We started from a helical minibinder of 63 residues, set against adenosylcobinamide kinase from Alkalicoccus.

The target sequence: MITFISGGARSGKSSFAEKEVLKQSPAPVFIATSSRSDEEMIFRIEKHQKDRASAFITKEAEFHIEDTLKQAALGEVLLVDCLTVWLNEAMFQQKKTKAEIMDIVENWCEIISAKDLNATFVSNDINEGGLPPDPGTQAYVEVLEKIHRKIIAHAEKVIQVRAGIPHYWKEGKL

The starting binder: SLLQEVLIEVEPIVKEYIKQGKFKDVENLYKDTYEKYKDNKEISDSISKLLQFFFLVQPFLSN

Modelled complex:
């Protein structure tokens, strides 16, 4: 099962996603997509480690989300936060093409289905927060939109969070 | 906040329209809400993002 959660910067989307995932498992896997050089990600990792019973098991996957999914136990509950940081690494550090990126994302969906994983992906609303204003920004936004479309197509739940208010766009059994 | 009040008000209406397949009514509600709060950038920007997201997700709501 795939859940997709999007929202604006400081919308509460990450806190909302963590709460939703904790309803599914007492010990979910948190897949961190940024390095320890990211101060916000460091704070979240440290909070998870200090928080009650260290409920989240942290994996610092960075670019290598596929490998982390392959290592996951069958039926495992995972939180991937966040796709915008992952895409920045994929395009600008790993130098992946659009076609390669879309193949990588499709492979995530295939692994999740094959292993009956319960994965929640967190992303930013298109053109929201943290994007550089250079010429590469248009290419980044176009690829990000295509990633969102692909994940939404596979997702049973699609939620958008703005100002702490969740908007339920797609709800599996509804 | 006023933003949160607006978002809390429109969310259940949109959810009901989606359940009924009334996608044009969703679009019109967001456009009307944007126009009502046009002079409030915080609200109008947030409504614009909801409408943009609706267009992104709408193709996958009809199955």
């Amino acid at each position: 099962m795939i859940t997709f959660i999007s929202g604006g910067a400081r919308s509460g989307k990450s806190s909302f996603a963590e709460k939703e995932v904790l309803k599914q498992s007492p010990a979910p896997v948190f897949i961190a997509t940024s390095s320890r050089s990211d101060e916000e990600m460091i704070f979240r990792i440290e909070k998870h480690q200090k928080d009650r019973a260290s409920a989240f098991i942290t994996k610092e996957a960075e670019f290598h989300i596929e490998d982390t999914l392959k290592q996951a136990a069958l039926g495992e509950v995972l939180l991937v936060d966040c796709l915008t940081v992952w895409l920045n690494e994929a395009m600008f550090q790993q130098k992946k093409t659009k076609a390669e990126i879309m193949d990588i994302v499709e492979n995530w969906c295939e692994i999740i289905s094959a292993k009956d994983l319960n994965a929640t992906f967190v992303s930013n609303d298109i053109n929201e927060g943290g994007l550089p204003p250079d010429p590469g920004t248009q290419a980044y936004v176009e690829v990000l939109e295509k990633i969102h479309r692909k994940i939404i197509a596979h997702a049973e739940k699609v939620i958008q969070v703005r100002a702490g208010i969740p908007h339920y766009w797609k709800e599996g059994k509804l | 906040s006023l933003l949160q009040e607006v978002l809390i008000e429109v969310e259940p209406i949109v959810k009901e329209y989606i359940k009924q397949g009334k996608f044009k009514d969703v679009e019109n509600l967001y456009k009307d809400t944007y126009e009502k709060y046009k002079d409030n950038k915080e609200i109008s920007d947030s409504i614009s993002k909801l409408l943009q997201f609706f267009f992104l997700v709408q193709p996958f709501l009809s199955n």

The binder's first helix lay along target residues Arg162 to Trp169. Its third helix put Phe53 on the target's strands, and Leu56 and Phe60 against a target helix at Arg149 and Ile152. From the middle helix, Tyr30 reached target Trp169.

Every structure and binding outcome here was computed, not measured. Each variant was built on the best design so far, which I'll call the template. All swaps were in the binder, and any residue numbered above 100 is the target's.

## Variant 1

We began with lysine 15 to arginine and phenylalanine 54 to methionine. Lys15 had no lasting contact, and Phe54 rested on target Trp169. Bearing these swaps, the binder was predicted to bind more strongly, and it became the template.

Arg15 lay against Tyr168 and formed a salt bridge with Glu171. Met54 stayed on Trp169, joined by binder Val26. The arginine's reach probably helped, though neither swap was tested alone.

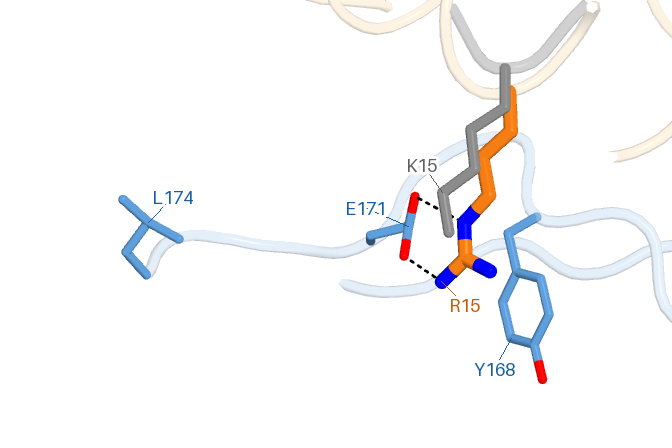
Lysine 15 to arginine near Tyr168 and Glu171, with the old side chain gray, the new one orange and target residues blue. Only one of the repeated predictions is pictured each time, with dashes for its possible hydrogen bonds; the text counts only contacts that most of the models share.

## Variant 2

Next came lysine 49 to arginine and phenylalanine 60 to tyrosine. Lys49 touched Arg162 and hydrogen-bonded to Gln160 and the Asn127 backbone; Phe60 covered Arg149, Ile152 and Ala153. Were the binder to take on both, the expected result would be essentially no change in binding, so the template stayed.

Arg49 paired with Glu128 but came near the positive Arg162, effects that may have cancelled. Tyr60 kept the phenylalanine's contacts.

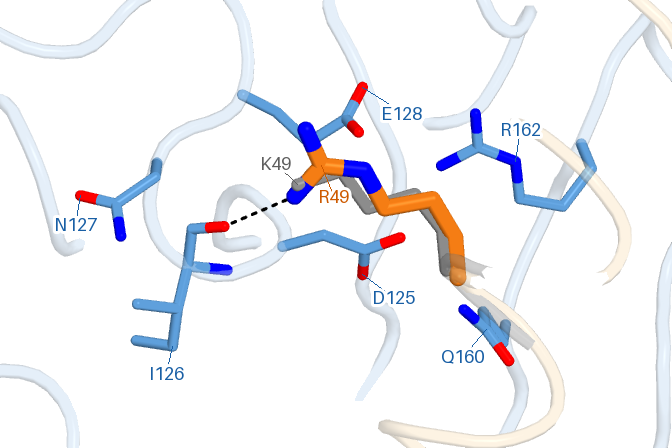
Lysine 49 to arginine, with target Ile126, Glu128 and Arg162.

## Variant 3

Here we had tyrosine 30 to phenylalanine, beside Trp169, and leucine 50 to threonine, against Arg162 and His167. According to the prediction, these made the binder worse at holding the target.

Phe30 still met Trp169, but Thr50 only grazed the target, and binder Lys49 lost its hydrogen bonds. The shorter, more polar threonine likely filled the leucine's space poorly.

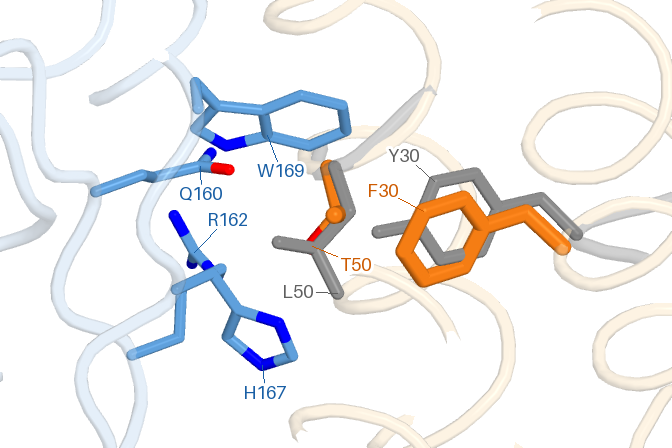
Leucine 50 to threonine and tyrosine 30 to phenylalanine, with target Arg162, His167 and Trp169.

## Variant 4

This variant took valine 26 to glutamate and phenylalanine 60 to tryptophan. Val26 had touched Trp169, and Phe60 the target helix. Of the two designs, the better predicted binder was the template, by far.

Glu26 made no lasting contact, while Trp60 traded Arg149 for Lys170. Either the charge replacing a nonpolar contact or the oversized ring could have been responsible.

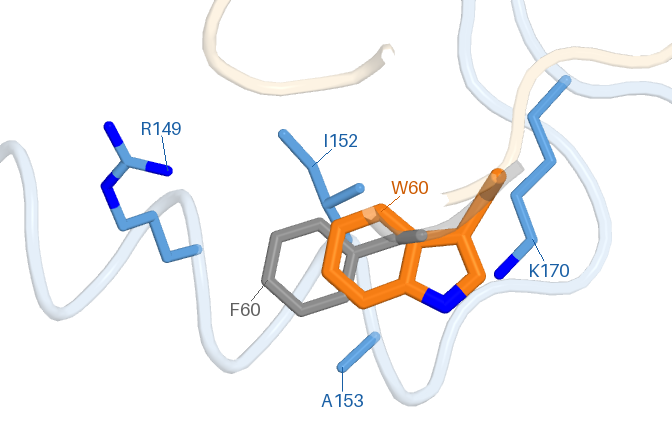
Phenylalanine 60 to tryptophan, with target Arg149, Ile152, Ala153 and Lys170.

## Variant 5

Now consider lysine 49 to alanine, beside Asn127, Gln160 and Arg162, with methionine 54 to phenylalanine, on Trp169. If you made these swaps, computed binding stayed about level, and the template stood.

Ala49 kept the hydrogen bond to Gln160, which used the binder's backbone, suggesting that the lysine side chain was dispensable. Phe54 again rested on Trp169.

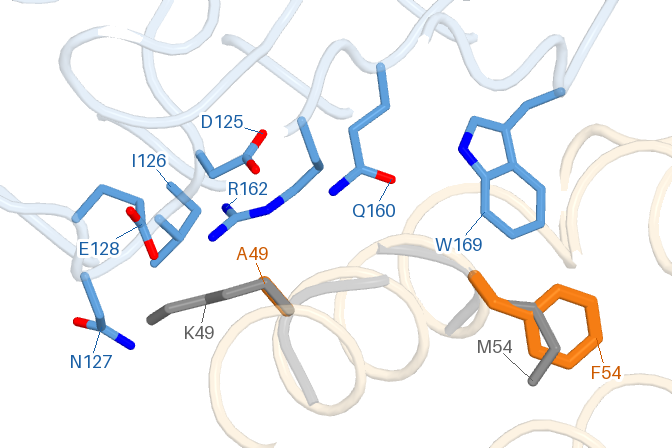
Lysine 49 to alanine and methionine 54 to phenylalanine, with target Asn127, Gln160, Arg162 and Trp169.

## Variant 6

The swaps were lysine 19 to glutamate, phenylalanine 53 to glutamine, leucine 56 to lysine and phenylalanine 60 to leucine. Lys19 had brushed Glu171, Phe53 had covered the target's Phe4, Ser6, Val158, Gln160 and Trp169, and the other two had held the target helix. Evaluated together, they gave a far looser predicted binder than the template.

No reliable pose emerged, so there were no contacts to read. Plausibly, the third helix had lost too much hydrophobic surface.

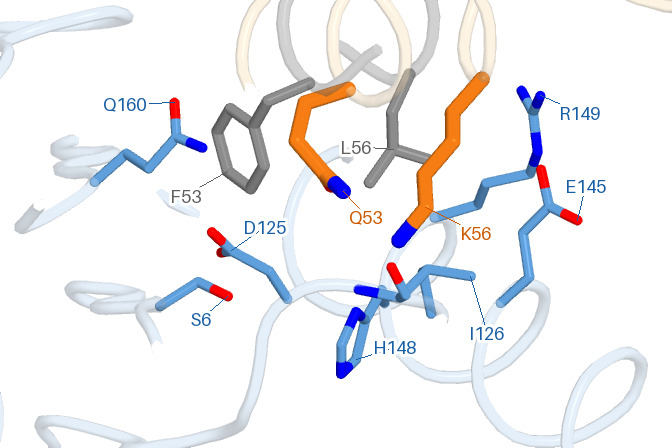
Phenylalanine 53 to glutamine and leucine 56 to lysine, laid onto the template's pose near target Ser6, Arg149 and Gln160.

## Variant 7

This one combined valine 14 to lysine, lysine 49 to alanine, glutamine 52 to arginine and methionine 54 to phenylalanine. Val14 had skimmed Trp169 and Gln52 had skimmed Ile126; Lys49 and Met54 sat as before. Bearing all four, the binder was predicted to bind more strongly, and it became the template.

Lys14 lay on Trp169 and hydrogen-bonded to the Tyr168 backbone, while binder Glu11 gained bonds to that backbone and His167. Arg52 hardly reached the target. Since the swaps at 49 and 54 had been neutral together, Lys14 seemed the likeliest contributor.

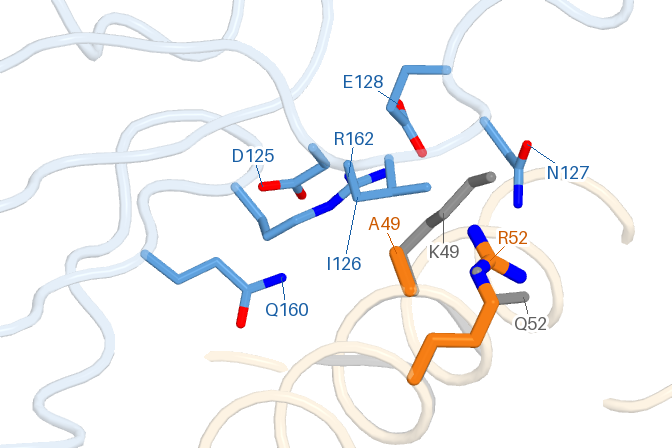
Lysine 49 to alanine and glutamine 52 to arginine, with target Ile126, Glu128, Gln160 and Arg162.

## Variant 8

Then came glutamine 4 to glutamate and arginine 52 to serine. Binder Gln4 had hydrogen-bonded to the Ala163 backbone, and Arg52 had brushed Ile126 and Glu128. Were the binder to adopt these, predicted binding would hardly change.

The hydrogen bond went and Ser52 made no lasting contact, so neither interaction appeared essential.

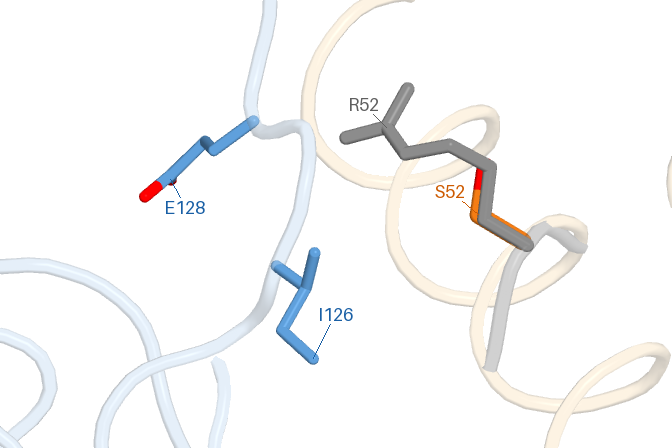
Arginine 52 to serine, with target Ile126 and Glu128.

## Variant 9

Arginine 15 to lysine, at Tyr168 and Glu171, was paired with leucine 50 to alanine, at Arg162 and His167. According to the prediction, the pair left the binder worse at holding the target.

Lys15 kept the salt bridge but lost the packing, and Ala50 scarcely reached the target. Lost close contact at either site could explain the result.

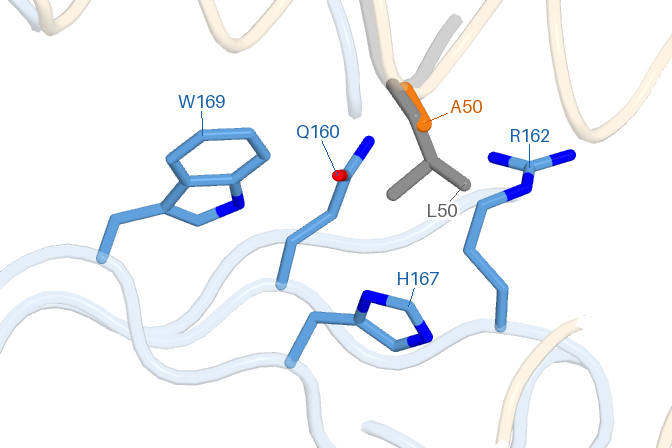
Leucine 50 to alanine, with target Gln160, Arg162, His167 and Trp169.

## Variant 10

Here the swaps were arginine 15 to serine, lysine 19 to arginine, aspartate 45 to glutamine and phenylalanine 60 to arginine. Arg15 had paired with Glu171 and Phe60 had covered the target helix; the others had touched little or nothing. Between template and variant, the better modelled binder was the template.

Ser15 lost the salt bridge, and Arg60 lost contact with Arg149, perhaps through charge repulsion. Positions 19 and 45 remained peripheral.

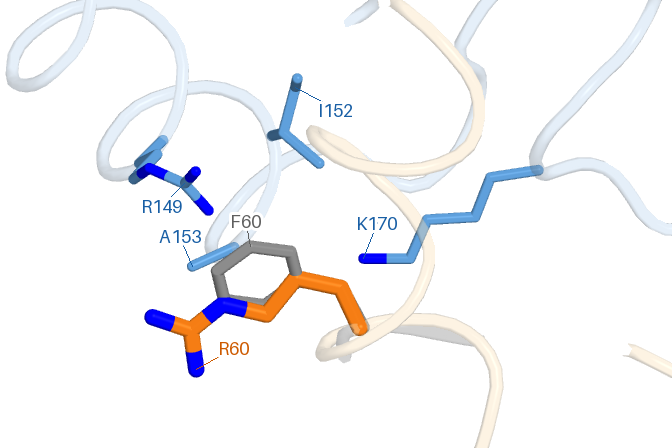
Phenylalanine 60 to arginine, with target Arg149, Ile152 and Ala153.

## Variant 11

Take lysine 19 to tyrosine, at the fringe of Glu171, and phenylalanine 60 to tyrosine, on the target helix. If you made both, predicted binding more or less stayed put.

Tyr19 found no partner, and Tyr60 covered Arg149, Ile152 and Ala153. Once again, that patch seemed to accept either ring.

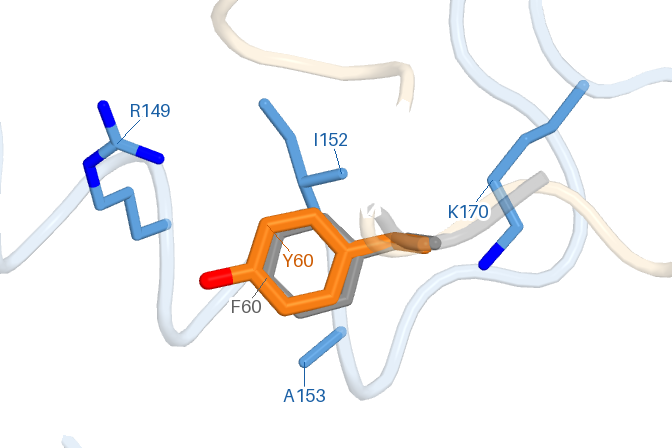
Phenylalanine 60 to tyrosine, with target Arg149, Ile152 and Ala153.

## Variant 12

This variant carried lysine 14 to valine, tyrosine 30 to phenylalanine, serine 46 to glutamate and leucine 56 to phenylalanine. Lys14 had bonded to Tyr168 and Ser46 to Arg162; Tyr30 had touched Trp169, and Leu56 both Arg149 and Ile152. On evaluation, the binder was predicted to be about as tight as the template, which stayed.

Positions 11 and 14 lost their hydrogen bonds, but Glu46 formed a salt bridge with Arg162 and Phe56 spread onto Ile126, Glu145 and His148. Gains may have offset losses.

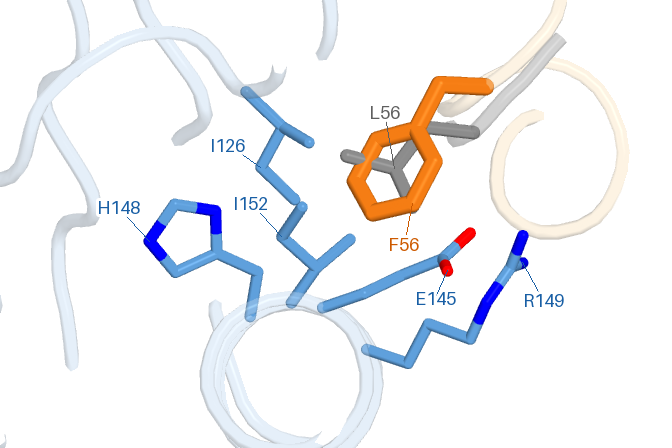
Leucine 56 to phenylalanine, with target Ile126, Glu145, His148, Arg149 and Ile152.

## Variant 13

Next were leucine 3 to methionine and glutamate 11 to tyrosine. Leu3 had touched Ala163, and Glu11 had hydrogen-bonded to His167 and the Tyr168 backbone. Bearing these swaps, the binder was expected to bind less strongly.

Met3 kept its contact. Tyr11 leaned on both of the glutamate's partners without bonding to them, which suggested that this strand edge preferred the carboxylate.

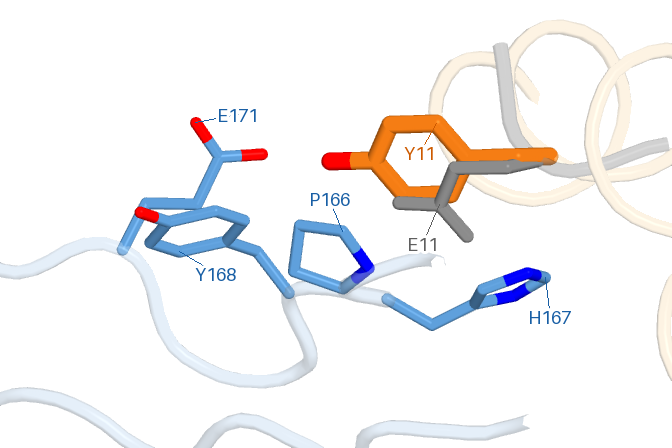
Glutamate 11 to tyrosine, with target His167 and Tyr168.

## Variant 14

We then had glutamate 11 to phenylalanine, serine 46 to aspartate, leucine 50 to tyrosine and leucine 61 to isoleucine. Glu11 had engaged His167 and Tyr168, Ser46 and Leu50 had shared Arg162, and Leu61 had touched Lys170. Were the binder to take on all four, the predicted result would be a large loss of binding.

Asp46 paired with Arg162 and Ile61 kept Lys170, but Phe11 made no hydrogen bonds. Tyr50 touched more of the target while the binder's first helix lost Ala163, so the new rings may have wedged that helix away.

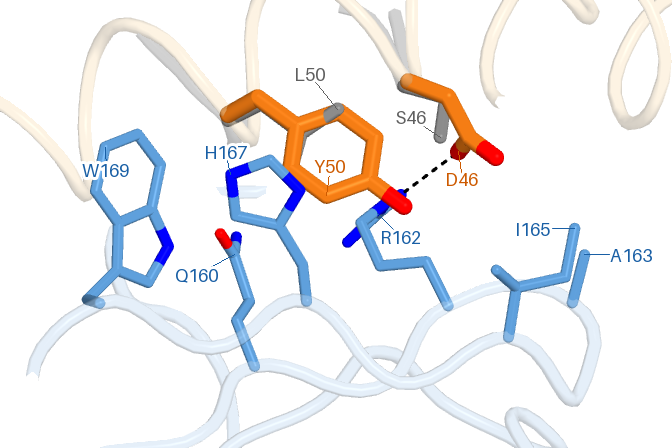
Leucine 50 to tyrosine and serine 46 to aspartate, with target Gln160, Arg162, His167 and Trp169.

## Variant 15

Alanine 49 to methionine, by Gln160 and Arg162, came with phenylalanine 53 to serine, on the target's strands. According to the prediction, these weakened the binder's hold.

Met49 reached Asp125 and Glu128 but lost its backbone bond. Ser53 bonded to Gln160 and kept Trp169, yet left target Phe4, Ser6 and Val158. A hydrogen bond probably could not replace the ring's broad contact.

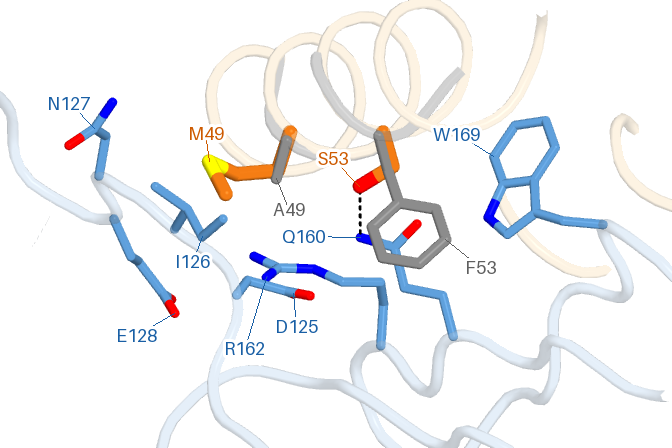
Phenylalanine 53 to serine and alanine 49 to methionine, with target Asp125, Glu128, Gln160 and Trp169.

## Variant 16

Here we had lysine 14 to leucine, at Tyr168 and Trp169, and phenylalanine 60 to methionine, on the target helix. Of the two designs, the template was much the better predicted binder.

Leu14 lost contact, and binder Glu11 lost its hydrogen bonds. Met60 kept the same neighbours, though a flexible chain may cover them less well than a ring. Either swap could have contributed.

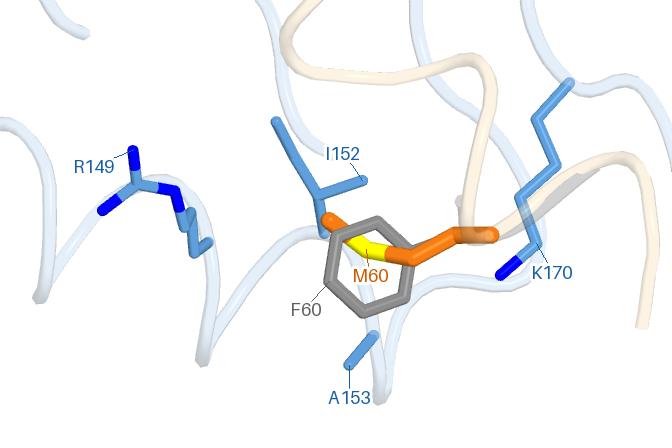
Phenylalanine 60 to methionine, with target Arg149, Ile152 and Ala153.

## Variant 17

Consider serine 46 to glutamate and arginine 52 to histidine. Ser46 had bonded to Arg162, and Arg52 had grazed Ile126 and Glu128. If you made these swaps, modelled binding stayed roughly where it was.

Glu46 formed a salt bridge with Arg162, and His52 bonded to Asn127. Such polar contacts may only have repaid the cost of displacing water.

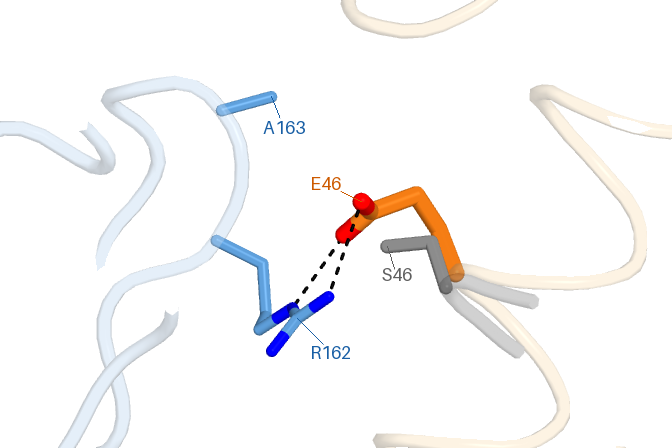
Serine 46 to glutamate, with target Arg162 and Ala163.

## Variant 18

The swaps were arginine 15 to glutamine, lysine 19 to phenylalanine, alanine 49 to glycine and phenylalanine 53 to serine. Arg15 had paired with Glu171, which Lys19 brushed; Ala49 had touched Arg162, and Phe53 the strands. Evaluated as a set, they gave a far looser predicted binder than the template.

The salt bridge vanished, Phe19 found no partner, Gly49 left Arg162, and Ser53 again gave up much of the ring's footprint. These losses probably added up, and glycine may also have destabilised the helix.

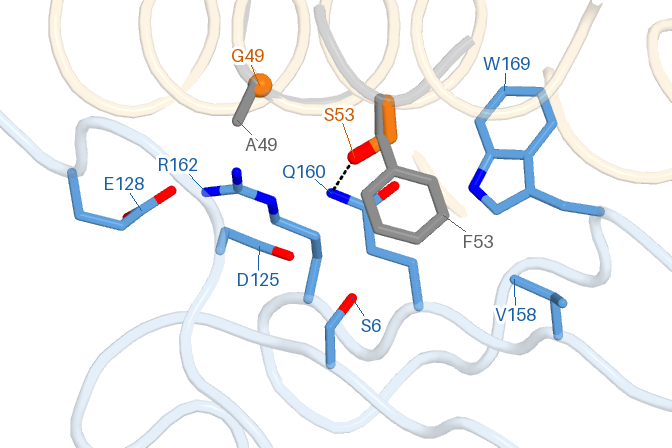
Phenylalanine 53 to serine and alanine 49 to glycine, with target Ser6, Val158, Gln160, Arg162 and Trp169.

## Variant 19

This variant paired isoleucine 8 to arginine, on Ile165, with tyrosine 30 to leucine, on Trp169. Bearing both, the binder was predicted to bind more strongly, and it became the template.

Arg8 still lay on Ile165, while Leu30 only skimmed Trp169. Target His167 gained contact with binder Val10 and a bond to the Leu7 backbone, but lost its bond to Glu11. The first helix may have resettled, although the contacts did not clearly explain the gain.

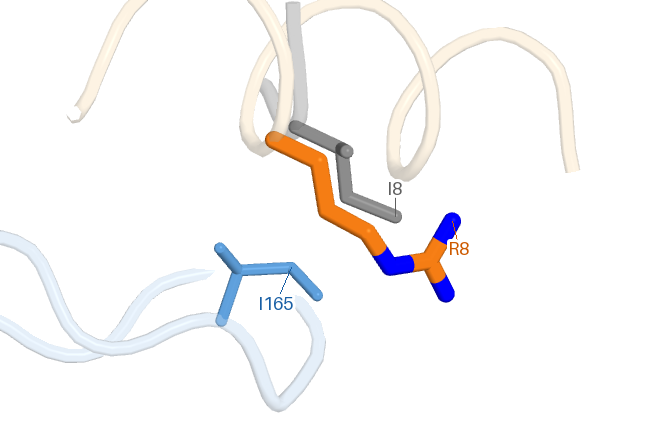
Isoleucine 8 to arginine, with target Ile165.

## What the predictions favored

That last variant was the best overall, predicted to bind far better than the start, with a confidently modelled interface. It carried Arg8, Lys14, Arg15, Leu30, Ala49 and Arg52, with position 54 back at phenylalanine.

The final binder: SLLQEVLREVEPIKREYIKQGKFKDVENLLKDTYEKYKDNKEISDSISALLRFFFLVQPFLSN

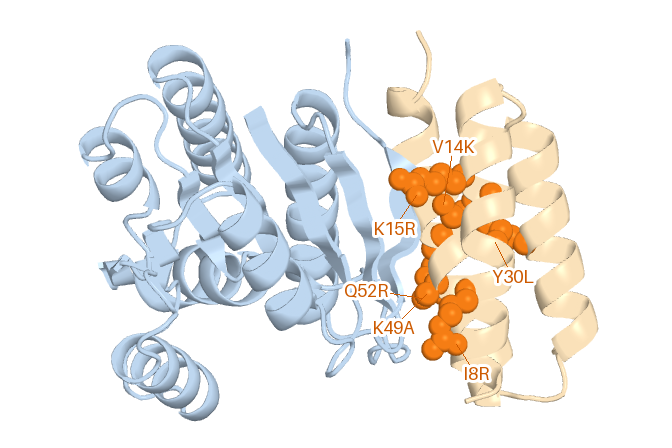
The final complex, with the target pale blue, the binder pale orange and side chains that differ from the start as orange spheres.

So what did this target want? Because swaps came in groups, the lessons for single positions are inferences. Along the binder's first helix, the predictions favored long, charged side chains that could both pack and bond: Glu11 and Lys14 at the target's Tyr168 backbone, and Arg15 at Glu171. Binder positions 46, 49 and 52 were more forgiving, and extra salt bridges there brought no evident gain.

On the third helix, they favored a well-fitted hydrophobic face: leucine at 50, phenylalanine at 53 over the target's strands, leucine or perhaps phenylalanine at 56, and phenylalanine or tyrosine at 60 against the target helix. They argued against rings at 11, leucine at 14, shorter side chains at 15, shrinking or enlarging Leu50, polar replacements for Phe53, and tryptophan or non-aromatic residues at 60.